Biochemist: How does a small protein hold on to a surface that mixes strand backbone, greasy side chains and charges of both signs? That is the problem at this site on acyl-CoA thioesterase from a Planctomycetota bacterium.

The target sequence is: MAGFVSTVRVRYAETDQMGVAHHGAYIPWLEEARIEWLRACGISYRDLERQGILMPVVEVAITYKRPLRFDDVAELVTSAEVLGPSRVRFSTEVRLQGEDMLRAEAQVTVAATTPEGRPTRLPPALSATAAQGPKQSG

The starting minibinder, 70 residues long, is: GNGRDYEAEARPERDADGFSTYYWRVPFPEPPTEAQARRALEEVKGVEDPAARSFFRGVLELMLRNAQRQ

Structural biologist: Backbone needs hydrogen-bond partners, and nonpolar side chains favor burial. In the starting model, binder Y22, W24 and V26 pair through their backbones with target I62, V60 and V58. A binder helix lays F55, V59 and L62 around target I27, while its R65 forms a salt bridge with target E31. All the structures and outcomes here are computed, not measured.

Biochemist: Call the best design at any point the parent sequence. Is it fair to say that the A51N and M63L design outperforms it?

Structural biologist: No, predicted performance is on par, so neither swap is kept. Both sit in the binder's second helix. N51 rests against target H23 as alanine does, and L63 takes over methionine's contact with target V57. Binder F55 loses touch with target I27, at no evident net cost.

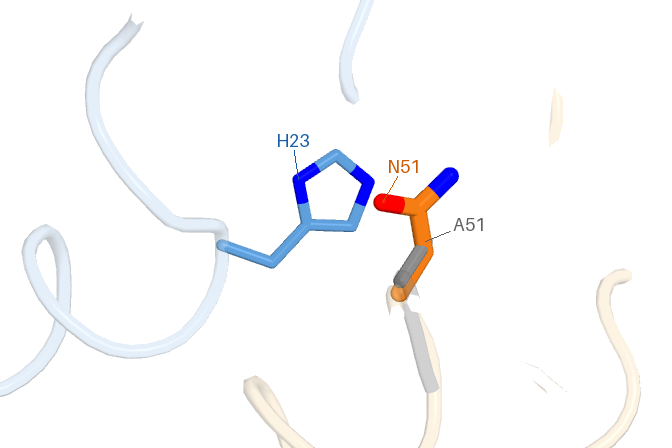
A51N beside target H23, with the old side chain gray, the new one orange and the target blue. Only one of the repeated predictions is pictured each time, with dashes for its possible hydrogen bonds; the text counts only contacts that most of the models share.

Biochemist: Does the design with F19M and W24Y bind better than the parent sequence?

Structural biologist: Yes, it is predicted to, and both swaps carry forward. In the binder's second strand, position 19 moves from target K65 to R66. In the third strand, W24 lies against target V57 and V58 and pairs with V60, whereas Y24 lies against target H23 and Y64 and pairs with I62. That suggests the strand slides by two residues, giving the ring aromatic neighbors. Neither swap can take the credit alone.

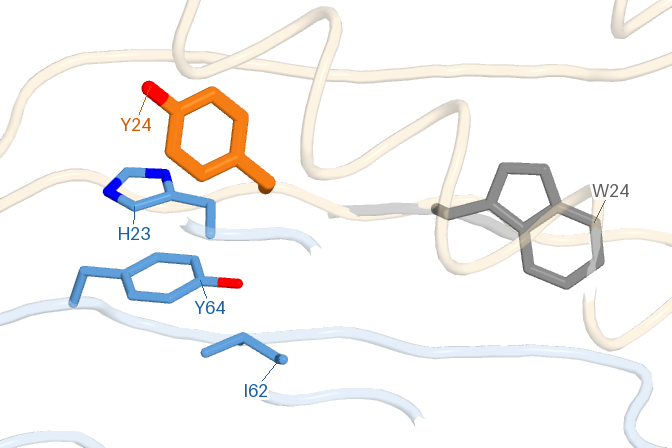
W24Y with target H23, I62 and Y64, the old binder laid onto the new pose.

Biochemist: Would you expect Y22G to loosen the binder's hold?

Structural biologist: No, the modelled hold tightens, and this becomes the parent sequence. This loop position keeps its backbone hydrogen bond to target Y64, which needs no side chain. Binder T21 gains contact with target Y64, M19 shifts from target R66 to P67, and binder R69 loses a salt bridge to target E49. Glycine's flexibility may let the neighboring residues settle more comfortably.

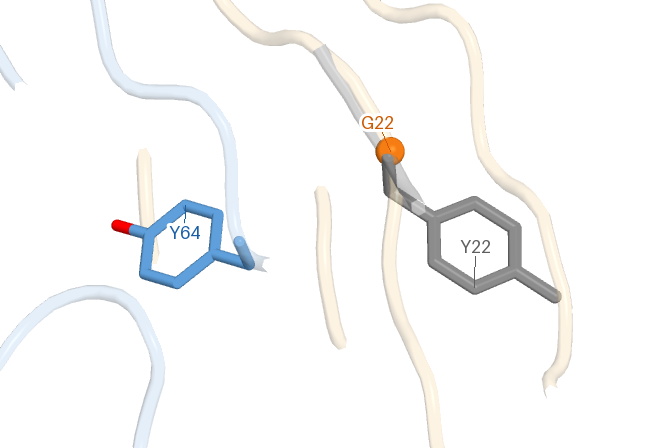
Y22G beside target Y64.

Biochemist: Does A35E reduce affinity for the target?

Structural biologist: No, predicted affinity seems steady, and the parent sequence stands. Position 35 is in the binder's first helix, where neither alanine nor glutamate makes a lasting target contact. The added charge presumably has little to act on.

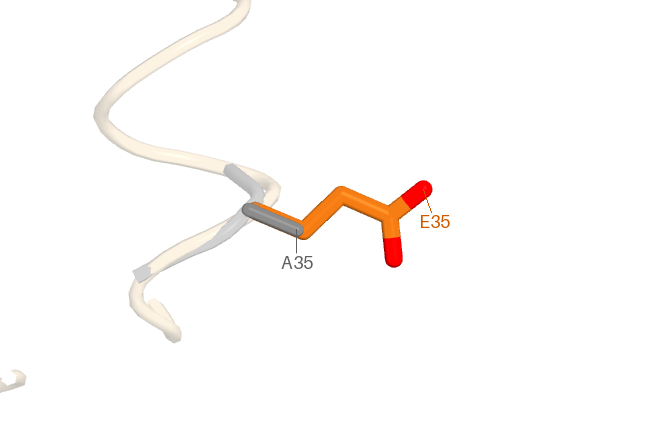
A35E, with no target residue near enough to draw.

Biochemist: What do you predict R25L does to complex formation?

Structural biologist: Complex formation is predicted to be strongly disfavored, so the swap is dropped. In the parent sequence, R25 on the third strand touches target E59 and A61 and forms a salt bridge with that glutamate. Leucine cannot make the bridge, but this design cannot be placed reliably on the target, so there are no new contacts to show why the setback is so large.

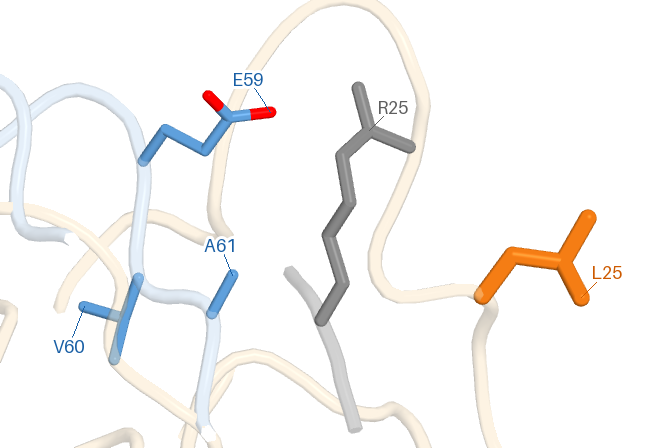
R25L with target E59, V60 and A61, the variant laid onto the earlier design's pose.

Biochemist: Is it correct that the P27K design outperforms the parent sequence?

Structural biologist: Yes, it does in the predictions, and K27 is carried forward. Both proline and lysine lie against target E59 from the third strand, with no salt bridge appearing there. The changes come further along. The backbone of binder P29 hydrogen-bonds to target R87, binder E30 forms a salt bridge with the same arginine, and binder P31 replaces F28 in packing against target V58. Proline restricts the backbone and lacks an amide hydrogen, so I infer that removing it matters more than adding a charge.

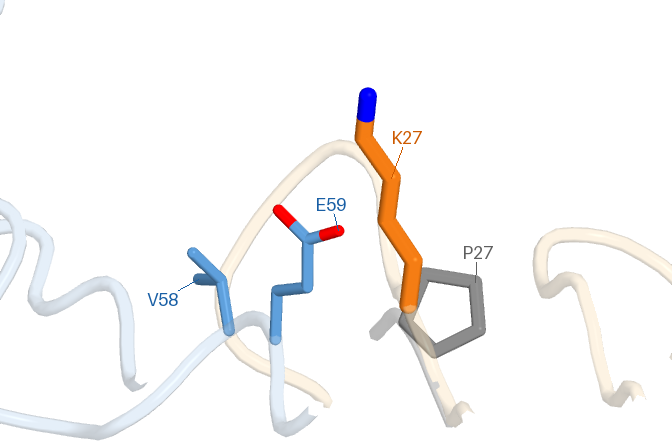
P27K beside target V58 and E59.

Biochemist: Does the L62K design beat this parent sequence at binding?

Structural biologist: No, they are predicted to perform alike, and leucine stays. On the second helix, L62 covers target I27 and V57. Lysine turns instead to target E31 and forms a salt bridge. Meanwhile binder R65 loses its own bridge to that glutamate, and binder N66 loses a hydrogen bond to the backbone of target V57. The gain and losses may cancel.

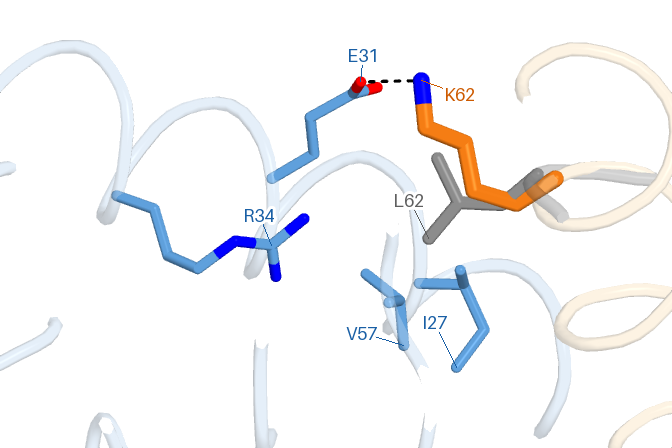
L62K among target I27, E31, R34 and V57.

Biochemist: Would L62E together with R65K loosen the hold?

Structural biologist: No, the computed hold is about the same, and neither is kept. Binder E62 still touches target I27 and bridges to target R34, but it also sits against the like charge of target E31. Binder K65 makes no stable contact, so arginine's salt bridge is gone. With opposite target charges so close together, an attraction to one may be offset by repulsion from the other.

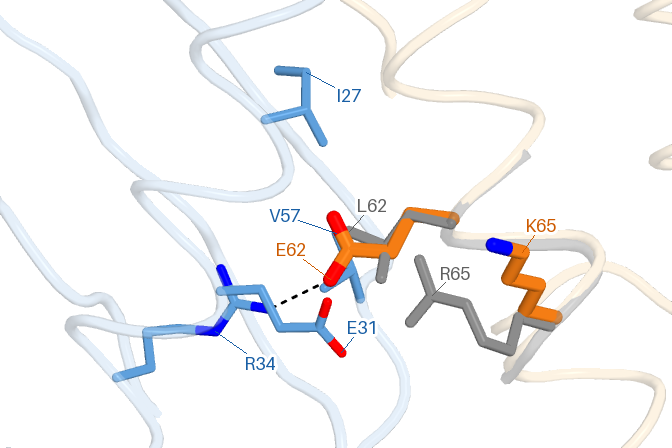
L62E and R65K with target I27, E31, R34 and V57.

Biochemist: Does A51E lower the binder's affinity?

Structural biologist: No, affinity looks steady in the model, so alanine remains. Glutamate keeps the helix's contact with target H23 and adds a hydrogen bond to that residue's backbone. It also comes near target D16, and repulsion between the two acids could use up the benefit.

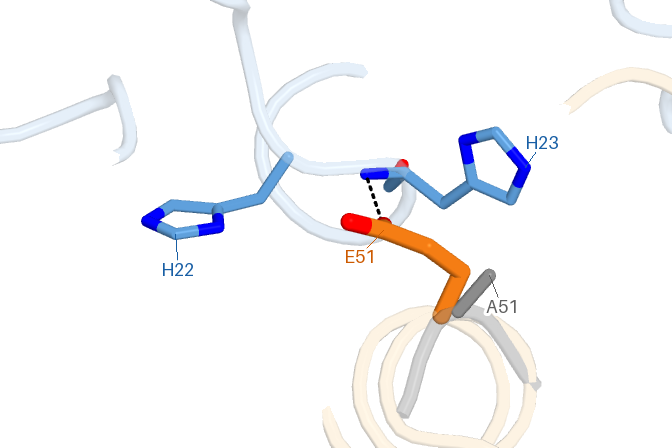
A51E beside target H22 and H23.

Biochemist: How should Y24F with V26M affect complex formation?

Structural biologist: They are predicted to leave it unaffected, and the parent sequence is unchanged. Binder F24 meets target H23 and Y64 and pairs with I62 just as tyrosine does, which suggests the hydroxyl is dispensable. Binder M26 keeps valine's backbone hydrogen bond with target V60. Strand pairing uses main-chain atoms, so it can survive a change of side chain.

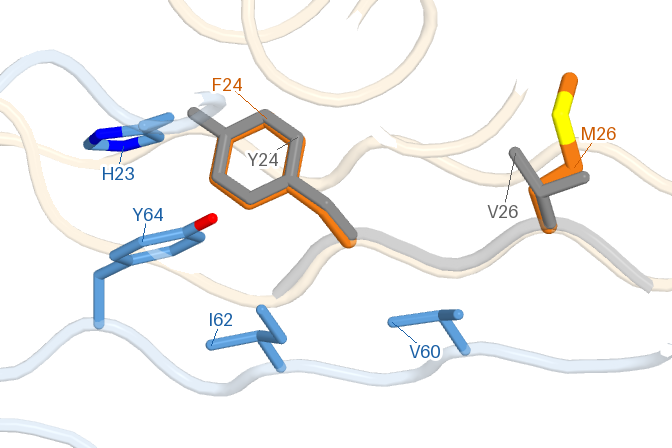
Y24F and V26M with target H23, V60, I62 and Y64.

Biochemist: Can we say that the S54E and N66Q design outperforms the parent sequence?

Structural biologist: No, its expected binding is on par, and both helix swaps are set aside. Binder S54 hydrogen-bonds to the backbone of target G24, while the longer glutamate only grazes target H22, H23 and G24. Binder Q66 preserves asparagine's contact with target P56 and its bond to the V57 backbone, and adds packing against that valine. A small loss may balance a small gain, or both swaps may be neutral.

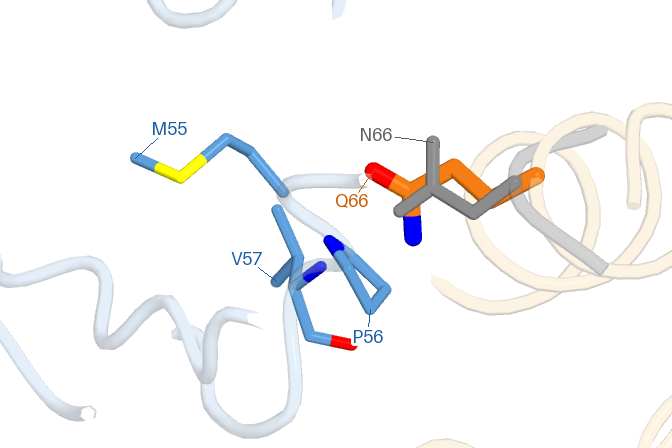
N66Q beside target M55, P56 and V57.

Biochemist: Does the design with G22E and P31R do better at binding?

Structural biologist: No, it is predicted to underperform, and it is dropped. Binder E22 keeps the backbone bond to target Y64 and adds a hydrogen bond to target H23. Binder P31 nestles against target P56, V58 and A111, but arginine reaches away to target G117 and the backbone of P115. Binder F28 and E30 pick up packing around target V58, while binder M19, T21 and P29 lose their contacts with target P67, Y64 and R87, respectively. Both loops seem disturbed, so either swap could be responsible.

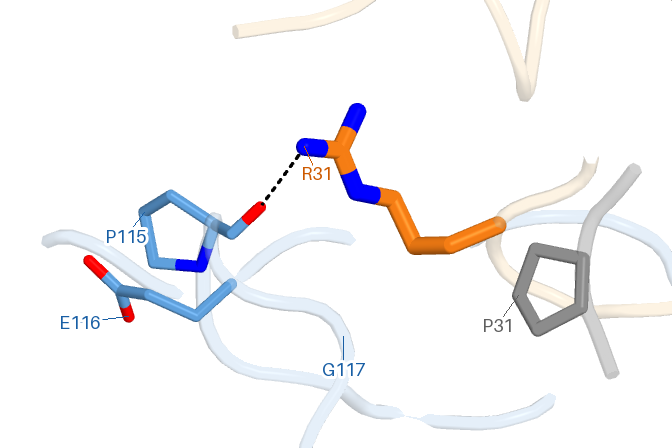
P31R with target P115, E116 and G117, the old binder laid onto the new pose.

Biochemist: Would you expect R25E to weaken the grip on the target?

Structural biologist: No, the predicted grip is essentially unchanged, and arginine stays. Glutamate keeps the contact with target A61 but replaces the salt bridge to target E59 with a pair of like charges. Since that reversal is tolerated, the bridge appears inessential, and its loss alone cannot explain the R25L result.

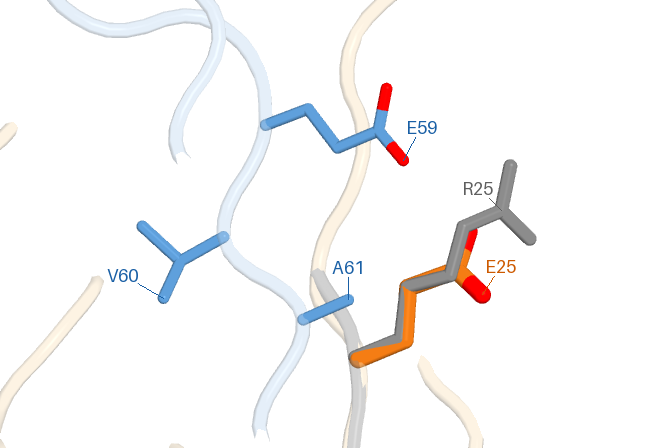
R25E beside target E59, V60 and A61.

Biochemist: Does P31H cost the binder any affinity?

Structural biologist: No, computed affinity holds about level, and proline is retained. Histidine keeps this loop against target P56, exchanging target V58 and A111 for T113 and G117. The new contacts may stand in for the old ones, so proline itself does not seem to be required.

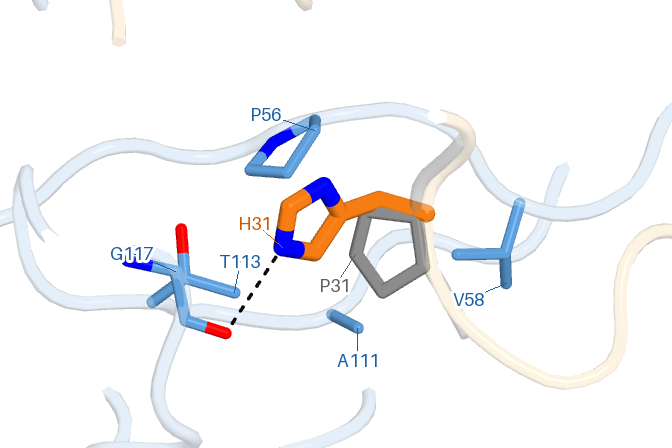
P31H among target P56, V58, A111, T113 and G117.

Biochemist: What is the outlook for complex formation when R25L comes with E30D?

Structural biologist: It is predicted to be unaffected, and neither swap is adopted. Binder L25 rests on target E59 and A61 without a salt bridge, and binder D30 keeps the loop's bridge to target R87. These contacts don't explain why leucine is tolerated here yet fares so badly alone. I would be wary of concluding that aspartate rescues it.

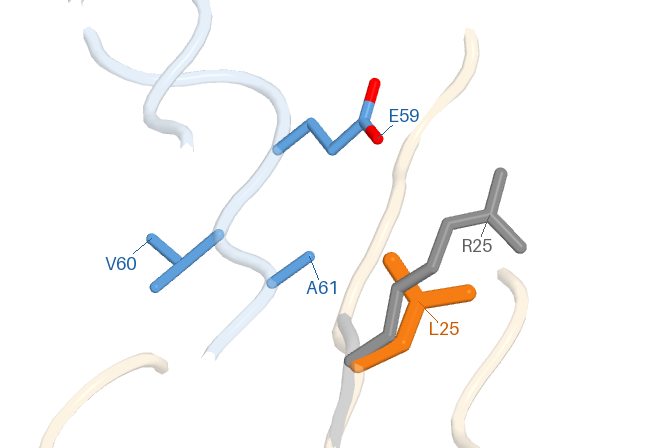
R25L beside target E59, V60 and A61.

Biochemist: Is it accurate to say the K27E design outperforms the parent sequence?

Structural biologist: No, the two are predicted to be on par, so lysine stays. Glutamate lies against target E59 as lysine does, despite the like charge. Opposite charges serving equally well supports the inference that the earlier gain at this strand position comes from losing proline.

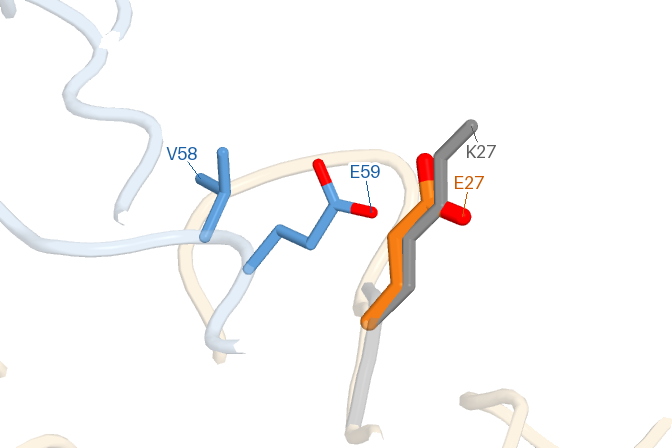
K27E beside target V58 and E59.

Biochemist: Does the V59Y and L62I design bind better than the parent sequence?

Structural biologist: No, its predicted binding is worse, and it is not kept. On the second helix, V59 touches target I27 and V60. Tyrosine keeps the latter contact but leaves target I27 for V57, hydrogen-bonding to its backbone. Binder I62 stays on target I27 and trades V57 for P28 and E31. Binder P31, M63 and N66 lose their packing against target A111, V58 and P56, respectively. The larger ring or the differently branched isoleucine may unsettle a close fit, but their effects cannot be separated.

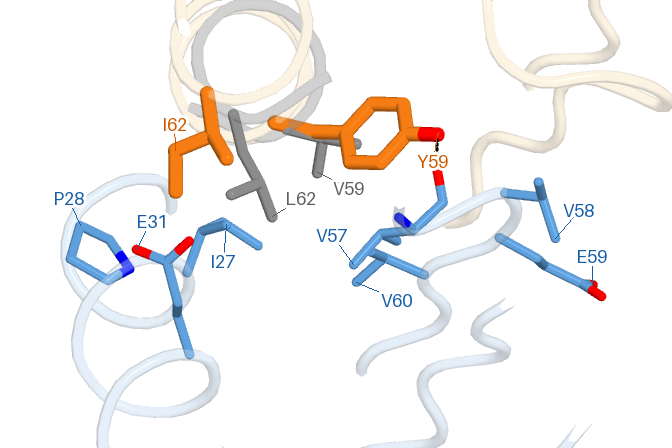
V59Y and L62I with target I27, P28, E31, V57, V58, E59 and V60.

Biochemist: Which design comes out best overall?

Structural biologist: The one carrying F19M, Y22G, W24Y and P27K. Its predicted binding is far better than that of the start, and its interface is modelled with confidence.

Its sequence is: GNGRDYEAEARPERDADGMSTGYYRVKFPEPPTEAQARRALEEVKGVEDPAARSFFRGVLELMLRNAQRQ

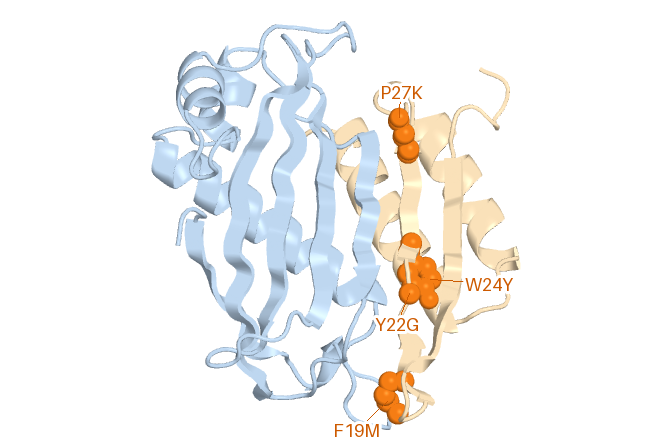
The whole final complex, with the target pale blue, the binder pale orange and side chains that differ from the start as orange spheres.

Biochemist: So what does this target want from a binder?

Structural biologist: The predictions favor an extended backbone pairing, with binder positions 22, 24, 26 and 28 bonded to target Y64, I62, V60 and V58. They favor glycine at binder position 22, tyrosine or apparently phenylalanine at 24, and a residue other than proline at 27, where either charge serves. At one end, binder M19 lies against target V20 and P67. At the other, an acidic side chain at binder position 30 meets target R87, and proline or histidine at 31 covers target P56.

On the helix, the favored design uses nonpolar F55, V59, L62 and M63 to cover target I27, V57, V58, V60, I62 and Y64, with binder S54, R65 and N66 supplying polar contacts around them. New charges at binder positions 51 and 62 bring no predicted gain, even when they add a hydrogen bond or salt bridge. The predictions argue against V59Y with L62I, G22E with P31R, and R25L on its own, though that last effect remains unexplained.